Side-chain replacements in a minibinder against D11 protein

The target is D11 protein, with this sequence: MGNETASVFPALVQEVLSGDDLVLLVDLGVDGLHKRVRVRLKDVDAPNAIRQGSDTEAGKLRDRVANLCNHSKVTATVVKKTAHAWVVILNLETSDGQNIDLNEMLKSEGYVYRGLRNE

The starting minibinder has this sequence: FLRKYKWGGEPVVIFDVPDDVIKSMSYDEQLAFAKRLSKDLHKMMGLKKRKAALALKHSFGDAVEVDKNGNLYLNGVFLFNVNDDSPFDQ

Structure prediction before any mutation:
């Protein structure tokens, strides 16, 4: 259990690779210096769009997530930094002022990673 | 490792070194990288030592420590004082 406050960064979404796998430019708060970071969404398990391709459920989900990110102001909450990716929670503030927790939206659609499903 | 980029026509400086690459460096390599990064941040963005220190903290995490007098250390090795007004290499 981590006791430290999670770091929160405004971010630009450079690429969406799969529904839960993105490349961000996180704004470090140092005069516009950004860090390019591969991220995975905490507790989300989306199918691999790179392996499966564009005309699949995985590809359509990737495209839908990309569209949402491209139309939103994105904020990343960093939960954990692993060797290959940061694990994050993404908030999307849409142009009409609504806030979407992307992780919770995807989990509500069934894209849940828990190791074991509790049903 | 630092690249200027235009995002929607606005200049953005991107730090593009993966965390696992930094963690795989020896302490001597990390020190050399930190010195170069600080110098390049000043050259490309005009960052002075206080702000360069913030960028180093984001890159190296707990390996970077700043003491109560403003002295910045990487893995126990002094780099610069964050309150020093001198530019790098003037």
């Amino acid at each position: 259990m981590g006791n430290e406050t999670a770091s929160v960064f405004p971010a630009l979404v450079q690429e969406v690779l799969s529904g839960d796998d993105l490349v961000l430019l996180v704004d470090l708060g140092v005069d516009g210096l950004h860090k390019r970071v591969r991220v995975r969404l905490k507790d989300v398990d989306a199918p691999n769009a790179i392996r499966q391709g564009s005309d699949t459920e995985a590809g359509k989900l990737r495209d839908r997530v990309a569209n949402l990110c491209n139309h939103s102001k994105v904020t990343a909450t960093v939960v954990k930094k692993t060797a290959h990716a940061w694990v994050v929670i993404l908030n999307l503030e849409t142009s009409d002022g609504q806030n979407i927790d992307l992780n919770e939206m995807l989990k509500s659609e069934g894209y849940v990673y828990r190791g074991l499903r509790n049903e | 490792f630092l690249r200027k980029y235009k995002w929607g026509g606005e200049p953005v400086v991107i730090f593009d070194v993966p965390d696992d690459v930094i963690k795989s460096m020896s302490y001597d390599e990390q020190l050399a990288f930190a010195k170069r990064l600080s110098k390049d941040l000043h050259k490309m963005m005009g960052l002075k030592k206080r702000k360069a220190a913030l960028a180093l903290k984001h890159s190296f995490g707990d390996a970077v420590e700043v003491d109560k007098n403003g002295n910045l250390y990487l893995n126990g090795v002094f780099l610069f004082n964050v309150n020093d007004d001198s530019p790098f290499d003037q």

Every structure and outcome described here is a computed prediction, and none has been measured in an experiment.

Round 1 makes two replacements in the binder: L to F at position 2, in the first strand, and M to I at position 45, in the second helix. L2 only grazes the target's L33, while M45 rests against the target's D31 and L33. The predicted effect on binding is unfavorable. The variant cannot be placed reliably on the target, so there are no contacts to explain the loss. The starting design remains the baseline.

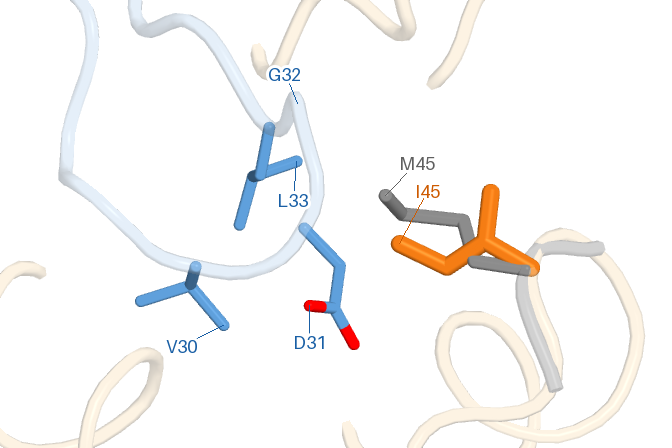
M to I at position 45 near target V30, D31 and L33, with the old side chain in gray, the new one in orange and target residues in blue. In every panel, a dashed line is a polar contact in that particular model; only those that persist from model to model count as bonds in the text.

Round 2 tries F to L at position 15, in the binder's second strand, and L to R at position 54, in its third helix. F15 forms backbone hydrogen bonds with target H34 and R36 and leans on target K35, while L54 touches target V30. Interaction with the target is predicted to be favored, and this variant becomes the baseline. L15 keeps the backbone bonds but loses the K35 contact. R54 still touches V30 and adds a hydrogen bond to the backbone of target G29. That bond may help, though neither replacement is tested alone.

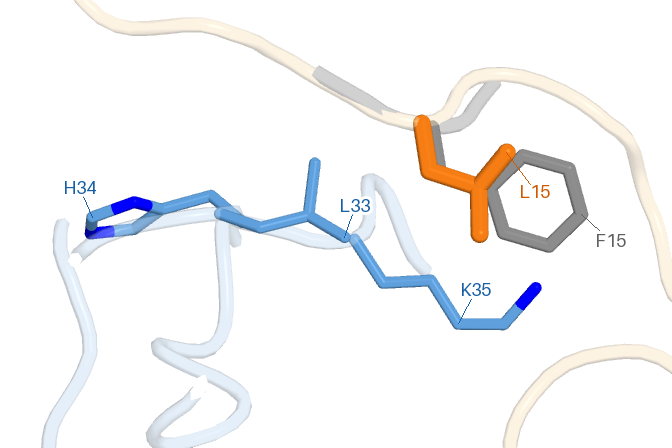
F to L at position 15, beside target L33, H34 and K35.

Round 3 is V to L at position 13, in the second strand. The binder's V13 lies against target L33 and pairs its backbone with target H34. The leucine variant is expected to underperform the baseline and is dropped. L13 makes the same contacts, so they do not explain the difference. One possibility is that valine, which branches close to the backbone, suits a strand better.

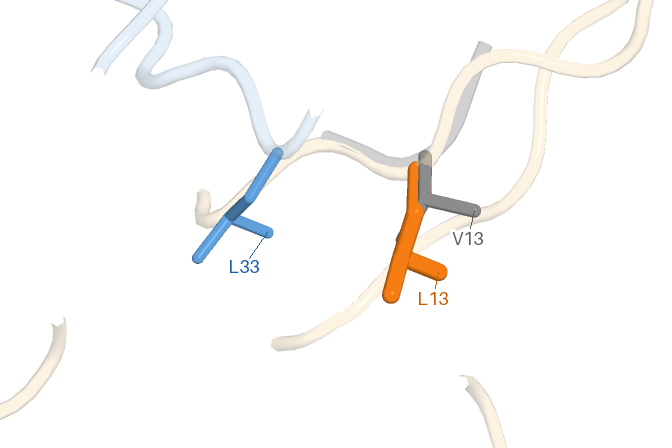
V to L at position 13, next to target L33.

Round 4 combines M to H at position 45 with K to W at position 51, in the third helix. M45 contacts target D31 and L33, while K51 lies along target V30 and D31 and forms a salt bridge with the latter. Predicted affinity is far lower than the baseline's, and no dependable bound arrangement emerges. Two bulky rings may fit this target loop less well than two flexible chains. Neither is kept.

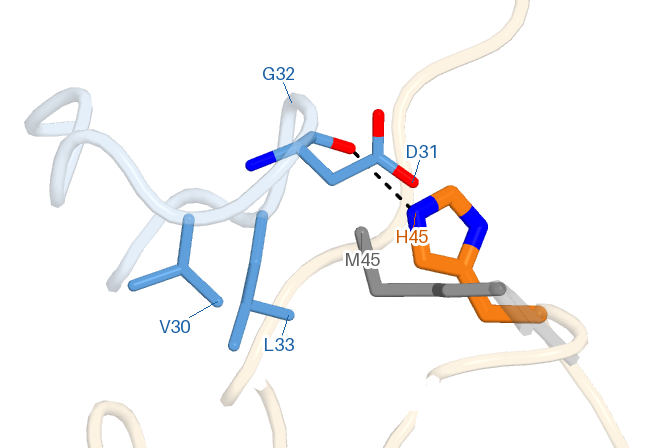
M to H at position 45, by the target loop from V30 to L33.

Round 5 takes K to W at position 51 alone, replacing the lysine that touches target V30 and pairs with D31. The modelled interface becomes weaker, so the lysine stays. W51 still reaches V30, but the salt bridge is gone and the binder's M45 also loses touch with D31. This suggests that the acidic residue benefits from a positive partner. The larger loss in round 4 implies that H45 does further harm, at least alongside W51.

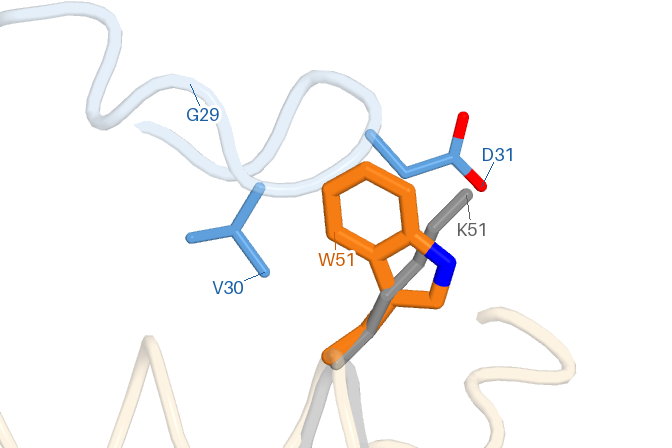
K to W at position 51, with target G29, V30 and D31.

Round 6 pairs L to V at position 41, in the second helix, with L to E at position 47, in the following loop. L41 touches target L33, and L47 touches target D31. The computed effect on binding is strongly unfavorable, and both leucines stay. The variant has no trustworthy position on the target. Glutamate could repel D31 and valine could fall short of L33, but the two effects cannot be separated.

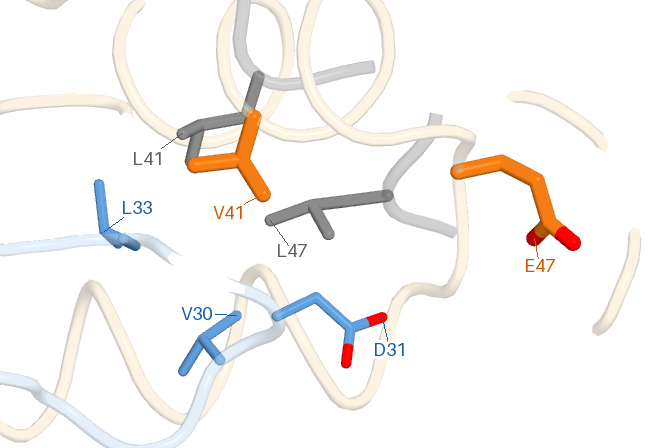
L to V at position 41 and L to E at position 47, near target V30, D31 and L33.

Round 7 brings V to I at position 12, in the second strand, and D to Y at position 20, in the first helix. V12 sits against target H34, while D20 only brushes target A83. The prediction is that interaction with the target will be favored, and both replacements join the baseline. I12 keeps the H34 contact. Y20 settles against target A83 and H84 and gains a backbone hydrogen bond with A83. Closer engagement of that loop is a plausible reason, although the larger side chain at position 12 may contribute too.

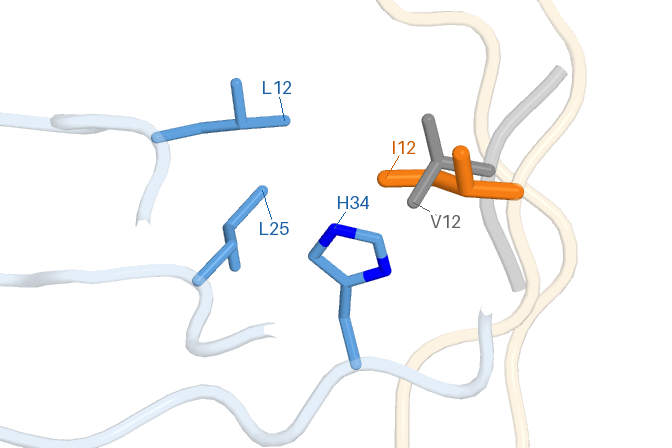
V to I at position 12, among target L12, L25 and H34.

Round 8 is Y to R at position 5, in the first strand, where the tyrosine makes only glancing contact with target Q14. The arginine variant is predicted to outbind the baseline and takes its place. R5 has no lasting contact with the target, and the binder's I14 no longer touches target R36, so the contacts leave this gain unexplained.

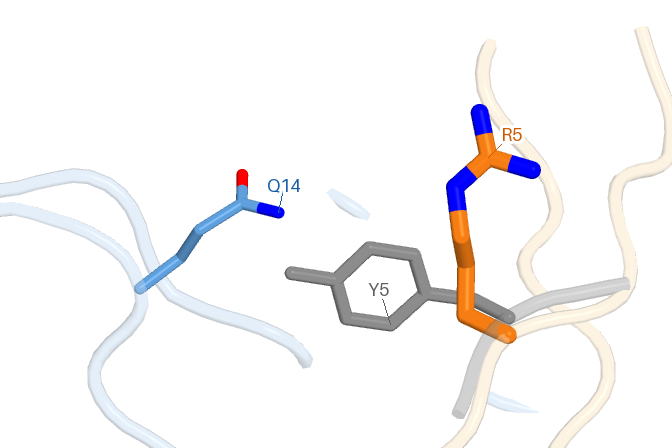
Y to R at position 5, near target Q14.

Round 9 tries I to S at position 12, where the isoleucine rests on target H34. Computed affinity is lower than the baseline's, so I12 stays. S12 only skims target G32 and H34. Elsewhere, the binder's L15 picks up target K35, and its R3 comes close to the similarly charged target R36. Serine is probably too small and polar to cover the histidine ring as valine and isoleucine do.

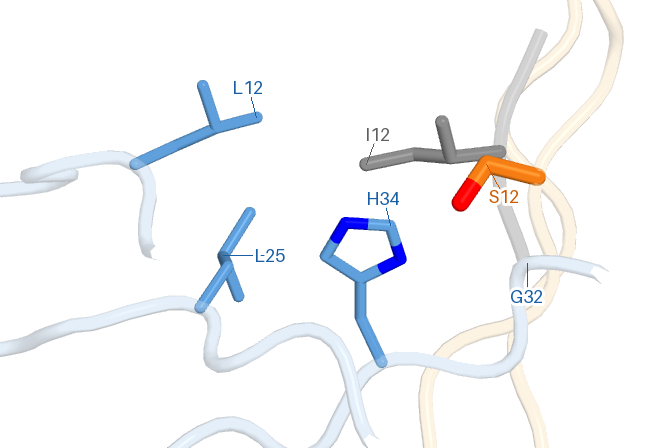
I to S at position 12, with target L12, L25, G32 and H34.

Round 10 is L to W at position 47, the loop residue that touches target D31. The interface is predicted to weaken, and the replacement is discarded. W47 spreads across target V30, D31 and L33, but the binder's L41 loses L33 and its M45 loses both D31 and L33. The large ring seems to win its contacts by displacing neighbors that fit better.

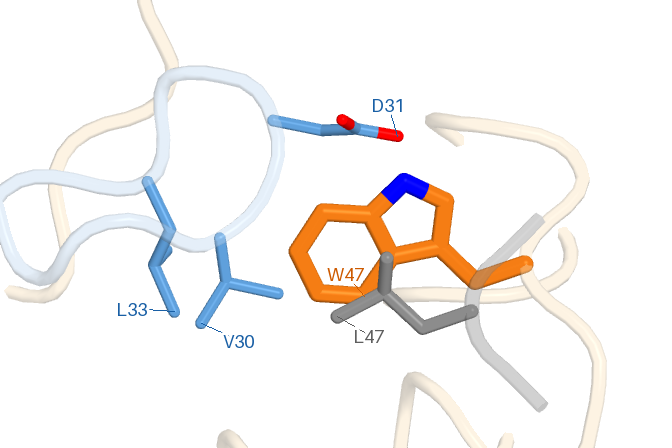
L to W at position 47, beside target V30, D31 and L33.

Round 11 combines K to N at position 23, in the first helix, with H to F at position 58, in the third. K23 touches target A83, while H58 nestles against target F9 and L28 and hydrogen bonds to the L28 backbone. The expected effect on binding is unfavorable, so the baseline holds. F58 keeps the packing but has no side-chain group to make that bond. N23 makes no consistent target contact, and the binder's Y20 loses its backbone bond with A83. Either site could account for the decline.

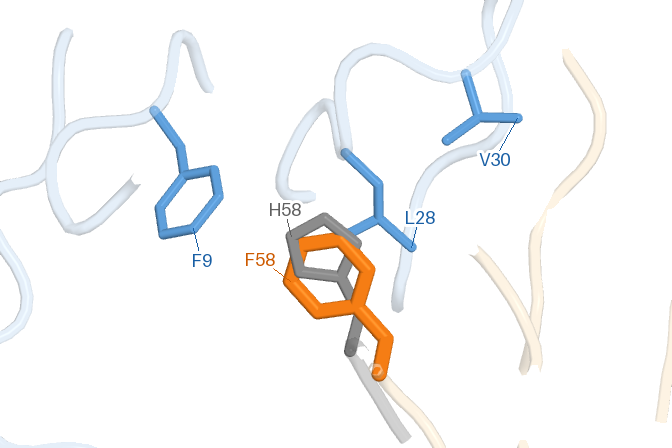
H to F at position 58, with target F9, L28 and V30.

Round 12 makes L to E at position 15 and L to R at position 47. L15 pairs its backbone with target H34 and R36, and L47 lies against target D31. Interaction with the target is predicted to be heavily disfavored, and neither replacement is kept. No reliable complex is found. Arginine might seem a natural partner for D31, but placing charges where leucines sit may cost more in lost packing and lost contact with water than it returns.

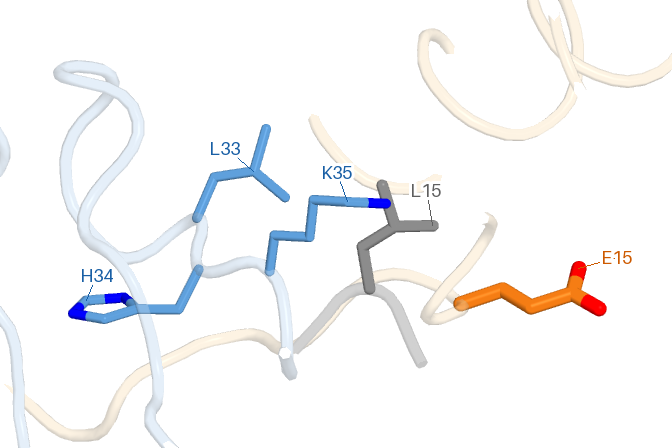
L to E at position 15, near target L33, H34 and K35.

Round 13 changes neighbors in the second strand: I to Q at position 14 and L to N at position 15. I14 touches target L25, and L15 supplies backbone bonds to target H34 and R36. Modelled affinity falls far below that of the baseline, which stands. Q14 touches both L25 and R36 and N15 keeps the backbone bonds, although the binder's D16 stops packing against R36. These small shifts hardly explain so large a loss. The strand may need nonpolar side chains here to hold its shape and seal the interface.

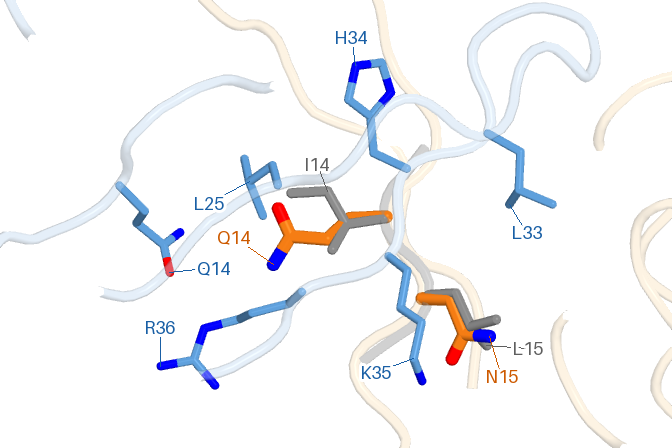
I to Q at position 14 and L to N at position 15, with target residues including L25, H34, K35 and R36.

Round 14 makes two replacements in the third helix, A to V at position 55 and S to L at position 59. A55 scarcely reaches target V30 and L33, and S59 has no stable target contact. The computed interface becomes stronger, and both are carried into the baseline. V55 now sits against V30 and L33, and L59 meets target K35. The larger nonpolar side chains probably fill spare room, though the share due to each is unknown.

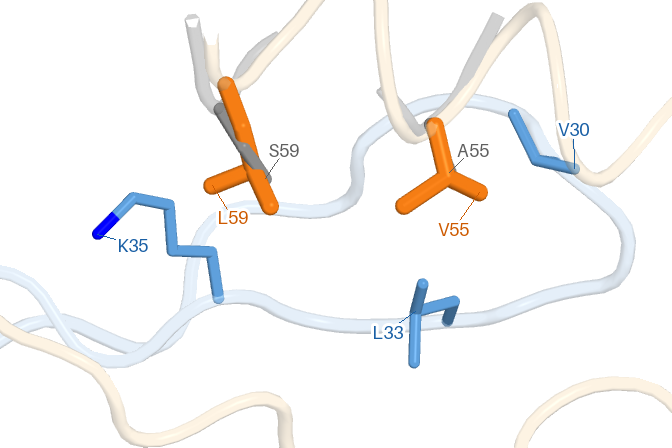
A to V at position 55 and S to L at position 59, with target V30, L33 and K35.

Round 15 tries D to P at position 16, in the second strand, and L to A at position 41. D16 lies against target R36 and forms a salt bridge with it, while L41 touches target L33. The predicted effect on binding is very unfavorable, and the pair is dropped. How this variant would sit on the target is uncertain. Proline removes a charge and tends to disrupt strands, and alanine removes most of a nonpolar side chain, so either could be responsible.

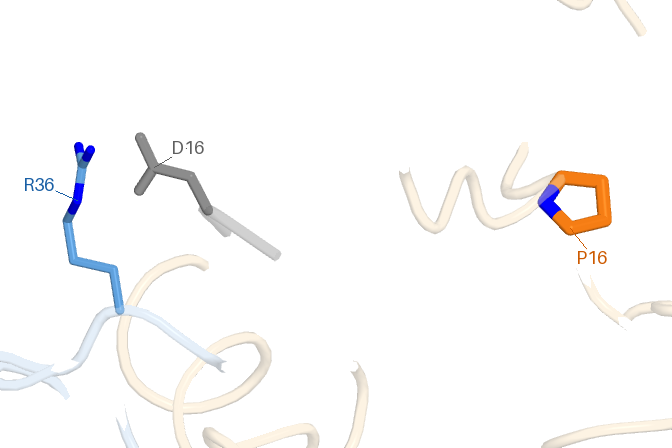
D to P at position 16 beside target R36, with the variant laid onto the earlier design's pose.

Round 16 makes D to M at position 19 and Y to F at position 20, both in the first helix. D19 forms a salt bridge with target K35, hydrogen bonds to target W86 and touches target A83. Y20 contacts target A83 and H84, with a backbone bond to A83. The variant is predicted to roughly match the baseline, which is retained. F20 preserves the tyrosine's contacts, suggesting that the hydroxyl is dispensable. M19 keeps only the A83 contact, so the aspartate's polar bonds may add little, or their loss may be offset.

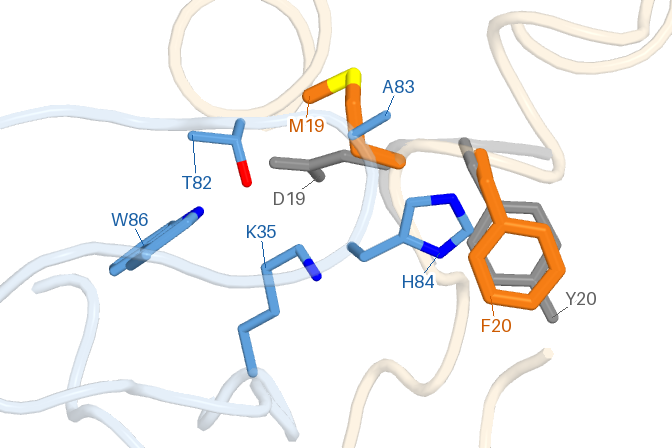
D to M at position 19 and Y to F at position 20, near target K35, A83, H84 and W86.

The best design in the series is the baseline set in round 14. It carries R5, I12, L15, Y20, R54, V55 and L59, has a confidently modelled interface, and ranks far above the start in the predictions.

Its sequence is: FLRKRKWGGEPIVILDVPDYVIKSMSYDEQLAFAKRLSKDLHKMMGLKKRKAARVLKHLFGDAVEVDKNGNLYLNGVFLFNVNDDSPFDQ

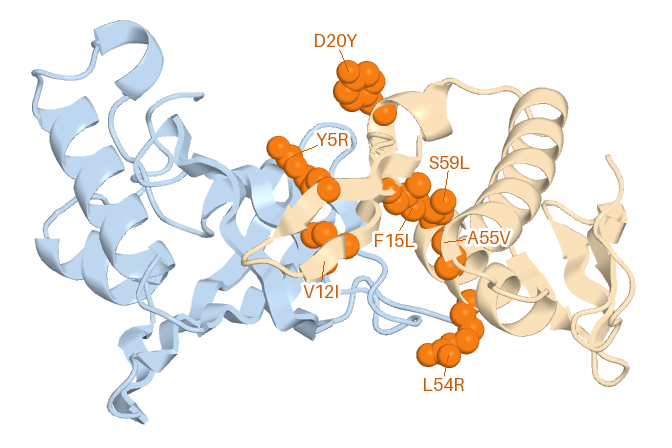
The whole final complex, with the target in pale blue, the binder in pale orange and the side chains that differ from the start as orange spheres.

Against this target, the predictions favor a binder strand that pairs with target H34 and R36 through the backbone of positions 13 and 15. Its preferred side chains are nonpolar: isoleucine at 12 and 14, valine over leucine at 13, and leucine at 15, followed by an aspartate at 16 facing target R36. The binder's W7 covers target L12, V13, Q14 and L25, though no round tests it.

Around the target loop from L28 to L33, the predictions favor medium-sized nonpolar side chains at binder positions 41, 45, 47 and 55, with another at 59 against target K35. Polar partners complete this surface: binder K51 for target D31, and binder R54 and H58 for the loop's backbone. Near target A83 and H84, the best-ranked variants have an aromatic ring at binder position 20, while position 19 appears more tolerant. Many of these preferences come from paired replacements, so they are less certain individually.

The predictions argue against tryptophan at 47 or 51, where it costs existing contacts, and against serine at 12. The steepest predicted losses come from pairs that put polar residues or proline into the pairing strand, or that shrink, charge or crowd the side chains around target D31 and L33.